Reshaping a nanobody for a CHRD domain protein

The target is a CHRD domain-containing protein from Burkholderiales: MLTACSGGGALSSNTLTASLNGAQEIPPNASAATANGMATVDMATQVLTATVTSTGMAGTAAHIHNGAPGTNGPVVFPLTETPAGSGRWSTTVTLSGEELHLLQSGNYYFNIHSLIFPNGEIRGQIMARQPTRGGY

The starting nanobody, numbered sequentially rather than by an antibody scheme: EVQLQESGGGLVQAGGSLRLSCAASGRGFSIRVAGWFRQAPGKEREFVAEINPSGSRSYYADSVKGRFTISRDNAKNTVYLQMNSLKPEDTAVYYCAAPQSSISGLIYWGQGTQVTVSS

Co-folded model of the target and the binder:
Amino acid sequence: MLTACSGGGALSSNTLTASLNGAQEIPPNASAATANGMATVDMATQVLTATVTSTGMAGTAAHIHNGAPGTNGPVVFPLTETPAGSGRWSTTVTLSGEELHLLQSGNYYFNIHSLIFPNGEIRGQIMARQPTRGGY
Amino acid sequence: EVQLQESGGGLVQAGGSLRLSCAASGRGFSIRVAGWFRQAPGKEREFVAEINPSGSRSYYADSVKGRFTISRDNAKNTVYLQMNSLKPEDTAVYYCAAPQSSISGLIYWGQGTQVTVSS
């Protein structure tokens, strides 16, 4: 009865990433723009901090959407570009239990819109990383 | 109410130059990303150029690259398109476009200004 009662749950599961490109849009496009996204959830507070950094485009808006790969879905959270024109988009929001579940199951994606592609120029699913210490 | 108003169009001979302006009016509205689009008779509206909010980055359609330059003066809430080495194929109505906000996907469009390039 040594304590397996550590308070350490799934500590490594609170970081998610995304790689955004035009090939993931629905329908796909040939944009050369790309972005990297990161979503970090504080599991004690359920606060999500999400950031996306883009290159090769002038984005008009950016969002987190609810949709499985290969589908289009509604906006869930808007992101703010700071400074304006920088290509650096972010948001901080407290997630509900349902929103946390959707995020962790790969159903949320980042999308960045433009004048050329008002429905989205580049997109990437937000995916959890494999734990490195316990997985192999 | 926000309005985008283009000006500077007209008739010009091939090889000539024109400078288009797009001014925004309306309480509290500042142009962020801005773009120029054009539509020739019987054709779809097509992208010409766009510029990011600071003016530090610009993007062009291949058909105008090297001949057209987009720029901005944020103090005047105005975007410009310098059009050099004009060709008859550049004949179109030119429209200014800018997003309504950073949250929605909605776009303000100007009324358009005619550019006619004669050979």

Every structure here is computed, and every verdict on binding is a prediction from a modelled interface, not a measurement.

Is this binder improved by V33T, I103D and I107V? Its Val33 rests on target Ala58, Thr60 and Leu115, Ile107 shares that leucine, and Ile103's backbone hydrogen-bonds to target His63. It appears not; predicted binding worsens sharply. No reliable pose emerges, perhaps because the swaps weaken the greasy contact around target Leu115.

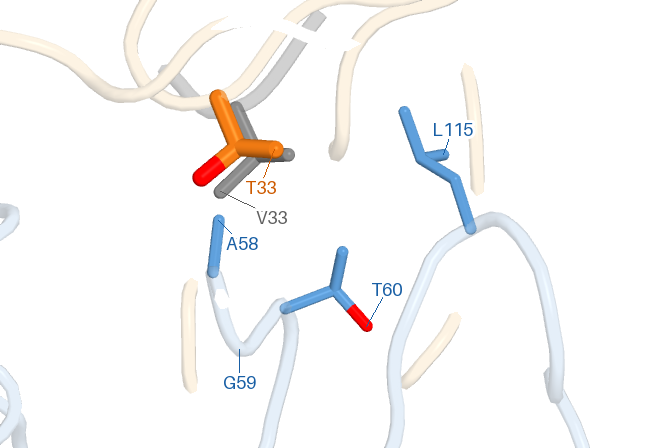
V33T, with the old side chain gray, the new one orange, and target Ala58, Gly59, Thr60 and Leu115 blue. Each close-up shows one of several predicted models, with close polar atoms joined by dashes; the discussion ignores those that don't recur across predictions.

Do Y59F and S102V make a better binder? Binder Tyr59 lies along target Gly56, Met57 and Ala58, hydrogen-bonding to the Met57 backbone, while Ser102 grazes target Thr60 to Ala62. No, a worse one, by prediction. Phe59 keeps the packing but lacks the hydroxyl for that bond, a likely cost, and Val102 adds little contact.

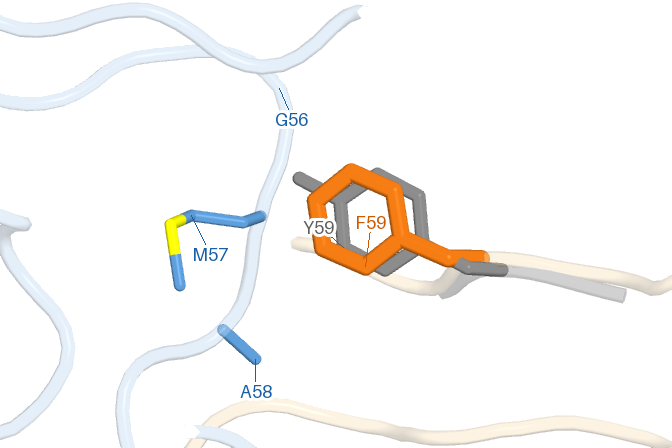
Y59F beside target Gly56, Met57 and Ala58.

Where does a design with E50K and P99A stand against the parent, the best design so far? Glu50 touches target Ala58, and Pro99 sits on target Thr60. Far behind in predicted binding. With no trustworthy pose, either the charge reversal or the loss of proline's stiffness could be responsible.

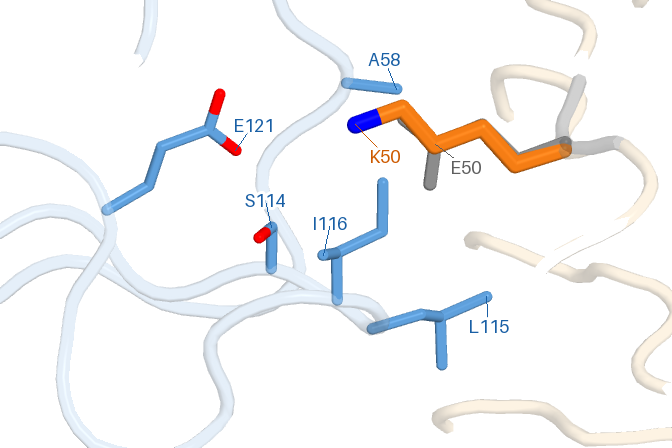
E50K near target Ala58, Leu115, Ile116 and Glu121.

Is the binder improved by Y59F, I103Q and I107K? The old residues meet target Gly56 to Ala58, His63 and Leu115, respectively. It appears not; computed binding falls steeply. The pose is uncertain, which Y59F did not cause earlier, so suspicion falls on its companions, especially a charged lysine beside the target's leucine.

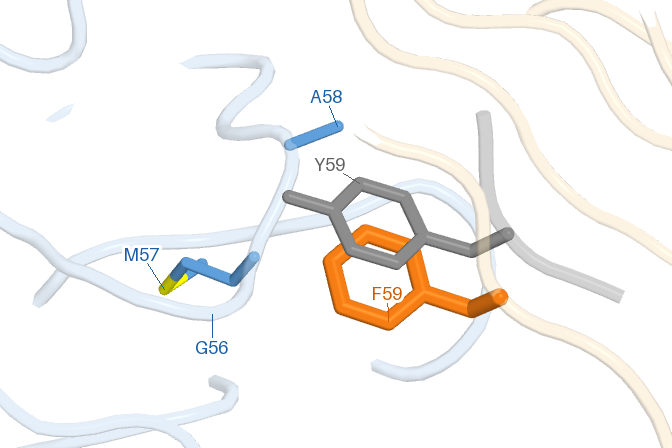
Y59F with target residues Gly56 through Ala58.

Do E50N, N52F and A97P make a better binder? Glu50 contacts target Ala58, Asn52 hydrogen-bonds to the backbone of target Gly85, and Ala97 brushes target Leu115. No, a much worse one is predicted. No convincing complex forms. Phenylalanine cannot supply asparagine's side-chain hydrogen bonds, and proline might distort the base of CDR3.

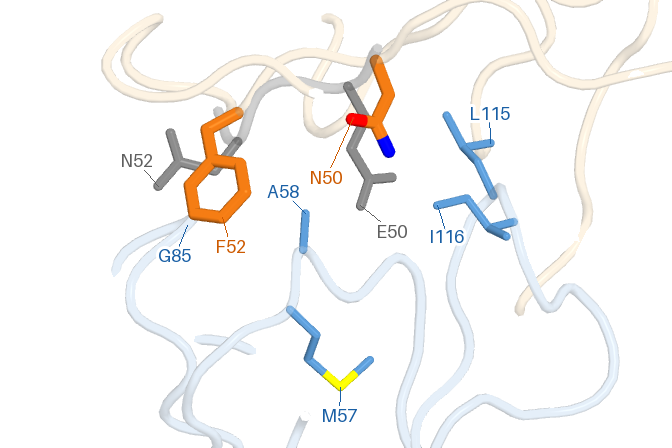
N52F and E50N near target Ala58, Gly85 and Ile116.

Where do V33M and R57H leave the design? Val33, in CDR1, nestles among target Ala58, Thr60 and Leu115, while binder Arg57 has no lasting contact. Far behind the parent, as modelled. Its placement is unreliable, though methionine may simply be too long for valine's space.

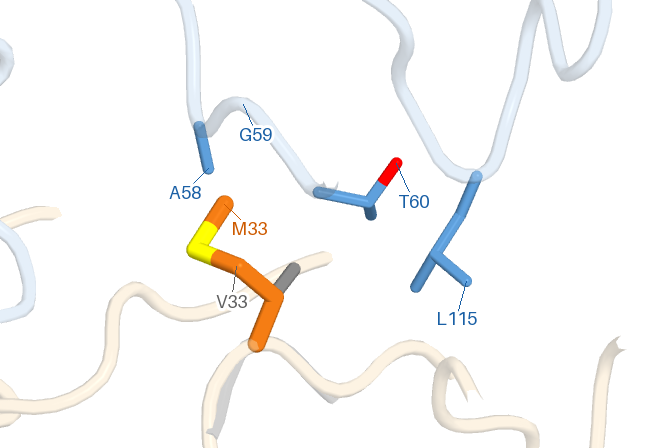
V33M laid onto the parent's pose, beside target Ala58, Thr60 and Leu115.

Is the binder improved by R57F and S104T? Arg57, in CDR2, holds nothing steadily, and Ser104 only skims target Ala61. It appears so, with a large predicted gain. Binder Phe57 now covers target Gly56, Met57 and Ala58, while Tyr59 leaves that loop and joins Glu50 against target Ile116. Thr104 remains peripheral, so the likelier cause is the new ring, whose flat face suits a loop with small glycine and alanine residues. Both swaps enter the parent.

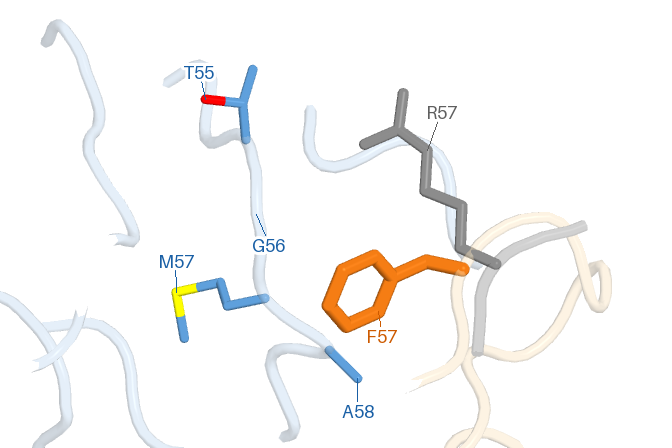
R57F beside target Thr55, Gly56, Met57 and Ala58.

Do V33L and I103M make this new parent a better binder? Val33 still meets target Ala58, Thr60 and Leu115, and Ile103 bonds to target His63 while leaning on target Pro78. No, a far worse one in the prediction. The pose becomes doubtful although both swaps stay hydrophobic, suggesting that shape matters too.

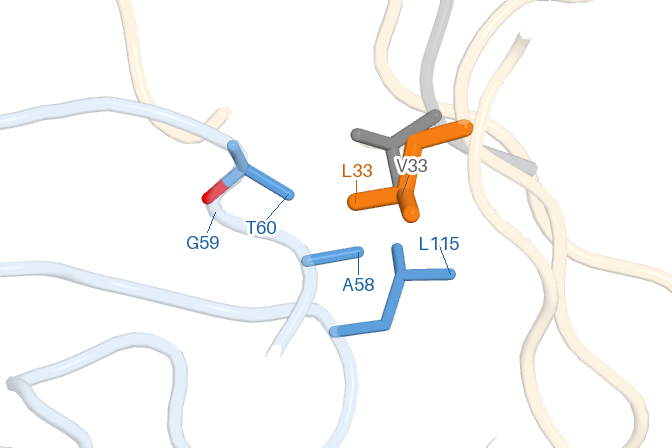
V33L among target Ala58, Gly59, Thr60 and Leu115.

Where does a design with N52T and I103D stand? Asn52 touches target Ala58 and bonds to target Gly85, while Ile103 engages target His63 and Pro78. Behind the parent in computed binding. Thr52 loses its hydrogen bond, and Asp103 keeps the backbone bond but gives up the proline. Binder Phe57 also yields much of its loop to Tyr59, so several losses may add up.

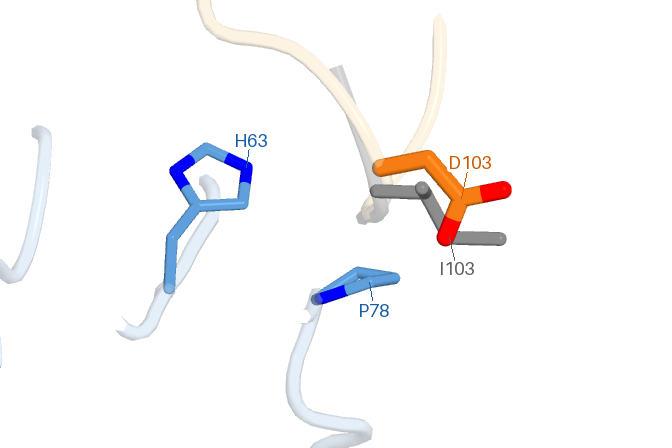
I103D beside target His63 and Pro78.

Is the binder improved by P53R and F57A? Pro53 rests against target Ala84 and Gly85, and Phe57 covers target Gly56 to Ala58. It appears not; predicted binding worsens. Arg53 retains only target Ala84, Ala57 makes no steady contact, and Tyr59 leaves target Ile116 for its old loop. That reversal supports the idea that a ring at binder position 57 frees the tyrosine.

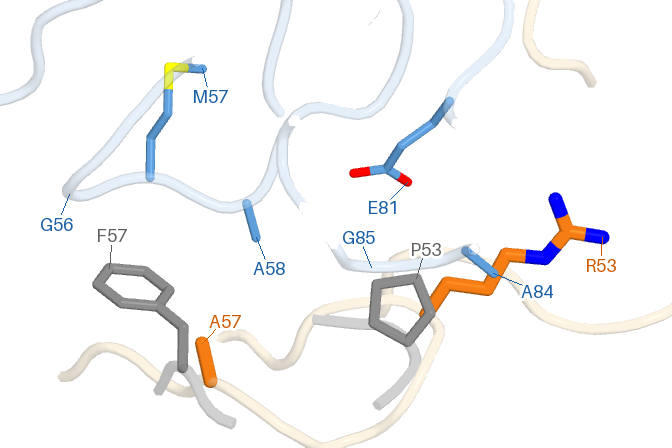
P53R and F57A near target Gly56 to Ala58, Ala84 and Gly85.

Do F57W and S102M make a better binder? Phe57 lies on target Gly56 to Ala58, while Ser102 lightly brushes a patch including target Thr60 and Trp89. No, it is predicted to be about the same, and the parent stays. Trp57 covers the same loop and Met102 reaches target Thr60, but Glu50's packing and Asn52's hydrogen bond disappear. Gains and losses may cancel.

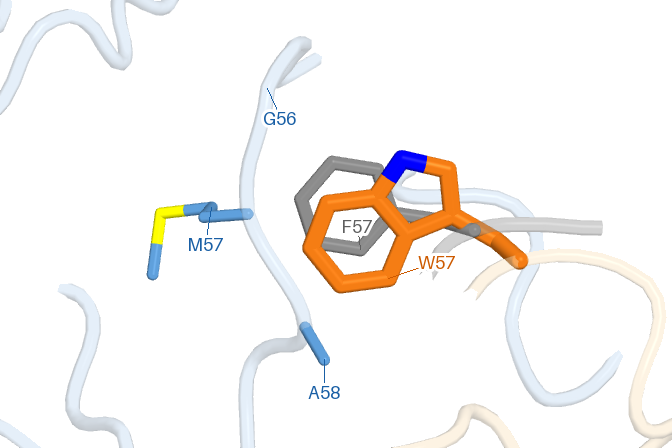
F57W beside target Gly56, Met57 and Ala58.

Where do N52T and I107M put the design? Asn52 contacts target Ala58 and Gly85, and Ile107 presses on target Leu115. Far behind the parent, by prediction. No dependable pose remains. Since an earlier design with N52T kept its pose, replacing branched isoleucine with flexible methionine looks like the added burden.

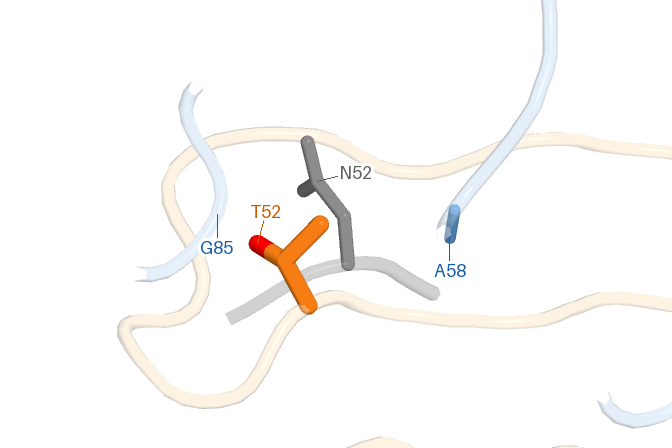
N52T near target Ala58 and Gly85.

Is the binder improved by A34S, F57V and P99K? Ala34 grazes target Leu115, Phe57 spans target Gly56 to Ala58, and Pro99 meets target Thr60. It appears not; modelled binding is much worse. The complex is too uncertain to read, but losing the aromatic ring and putting a long lysine against the threonine could both hurt.

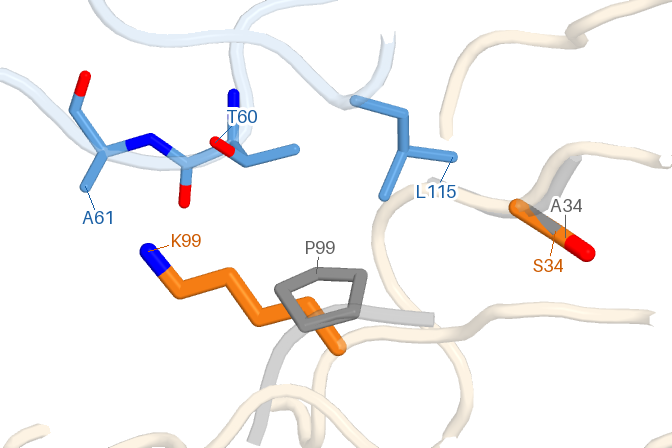
P99K and A34S laid onto the parent's pose, near target Thr60, Ala61 and Leu115.

Do P99A, I103D and L106S make a better binder? In CDR3, Pro99 touches target Thr60, Ile103 holds target His63 and Pro78, and Leu106 has no regular partner. Yes, they are predicted to, and this becomes the parent. Ala99 still meets the threonine, Asp103 trades the old contacts for a hydrogen bond to target Thr80, and Ser106 stays unengaged. Because I103D also appeared in weaker designs, the contacts do not settle which swap helps. The tolerance of P99A does point to E50K as the earlier problem.

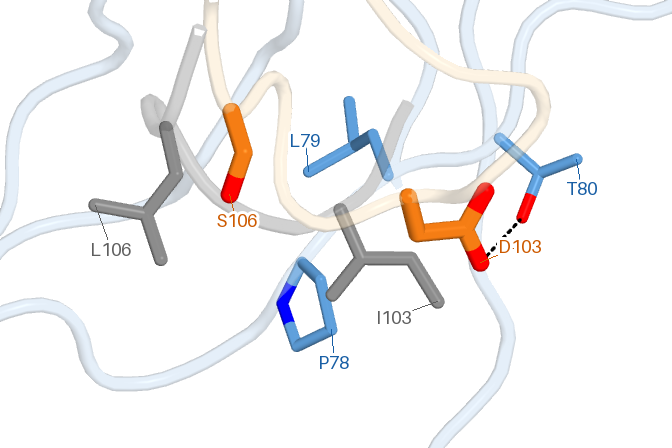
I103D and L106S with target Pro78, Leu79 and Thr80.

Where does a design with S54T and D103I stand? Ser54 just reaches target Ala84, and Asp103 bonds to target Thr80. Ahead of the parent in predicted binding, so both swaps are kept. Ile103 regains its backbone bond to target His63 and its packing against target Pro78, while Thr54 remains marginal. Isoleucine probably suits the nonpolar proline ring, implying that the previous gain came from P99A or L106S.

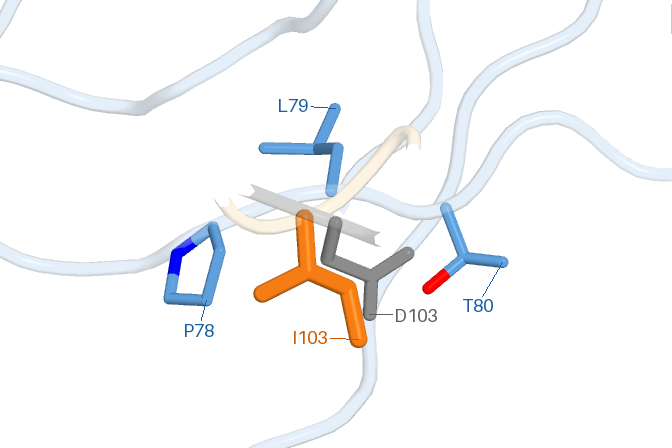
D103I beside target Pro78, Leu79 and Thr80.

Is the binder improved by S102L and G105R? Ser102 now tucks against target Trp89, and Gly105 skims target Thr60 and Ala61. It appears not; computed binding worsens. Arg105 reaches target His63, but Leu102 leaves the tryptophan and only grazes target Glu81. The added bulk may keep CDR3 from settling closely.

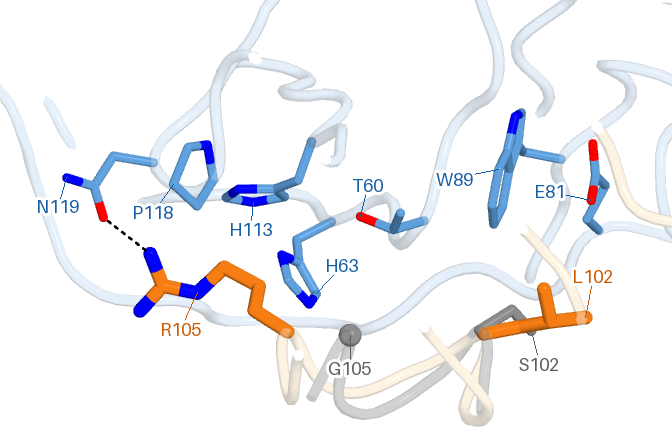
S102L and G105R near target Thr60, His63, Glu81 and Trp89.

The best design overall carries S54T, R57F, P99A, S104T and L106S, and is predicted to bind far better than the start, with a confidently modelled interface: EVQLQESGGGLVQAGGSLRLSCAASGRGFSIRVAGWFRQAPGKEREFVAEINPTGSFSYYADSVKGRFTISRDNAKNTVYLQMNSLKPEDTAVYYCAAAQSSITGSIYWGQGTQVTVSS

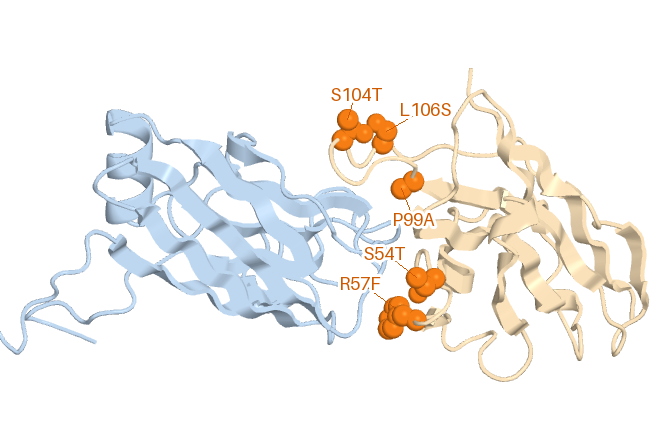
The final complex, with the target pale blue, the binder pale orange and side chains that differ from the start as orange spheres.

What does this target want? The predictions favor an aromatic ring at binder position 57 over target Gly56 to Ala58, with phenylalanine apparently sufficient. That leaves binder Tyr59 to join Phe47 and Glu50 around target Ile116. Next door, target Leu115 is held by binder Val33, Phe37 and Ile107. Keep the branched hydrophobic residues at 33 and 107: every design changing either fares far worse, though always alongside other swaps.

Elsewhere, the predictions favor binder Asn52 for its bond to the target Gly85 backbone, Pro53 against target Ala84 and Gly85, and positively charged Arg32, which ends in a salt bridge with target Glu81. In CDR3, they favor a compact residue at 99 on target Thr60, a small serine at 102 against target Trp89, and isoleucine at 103 by target His63 and Pro78. Avoid stripping the ring from binder position 57, and be wary of long positive side chains at 50, 53, 99, 105 or 107, which appear only in designs predicted to bind worse.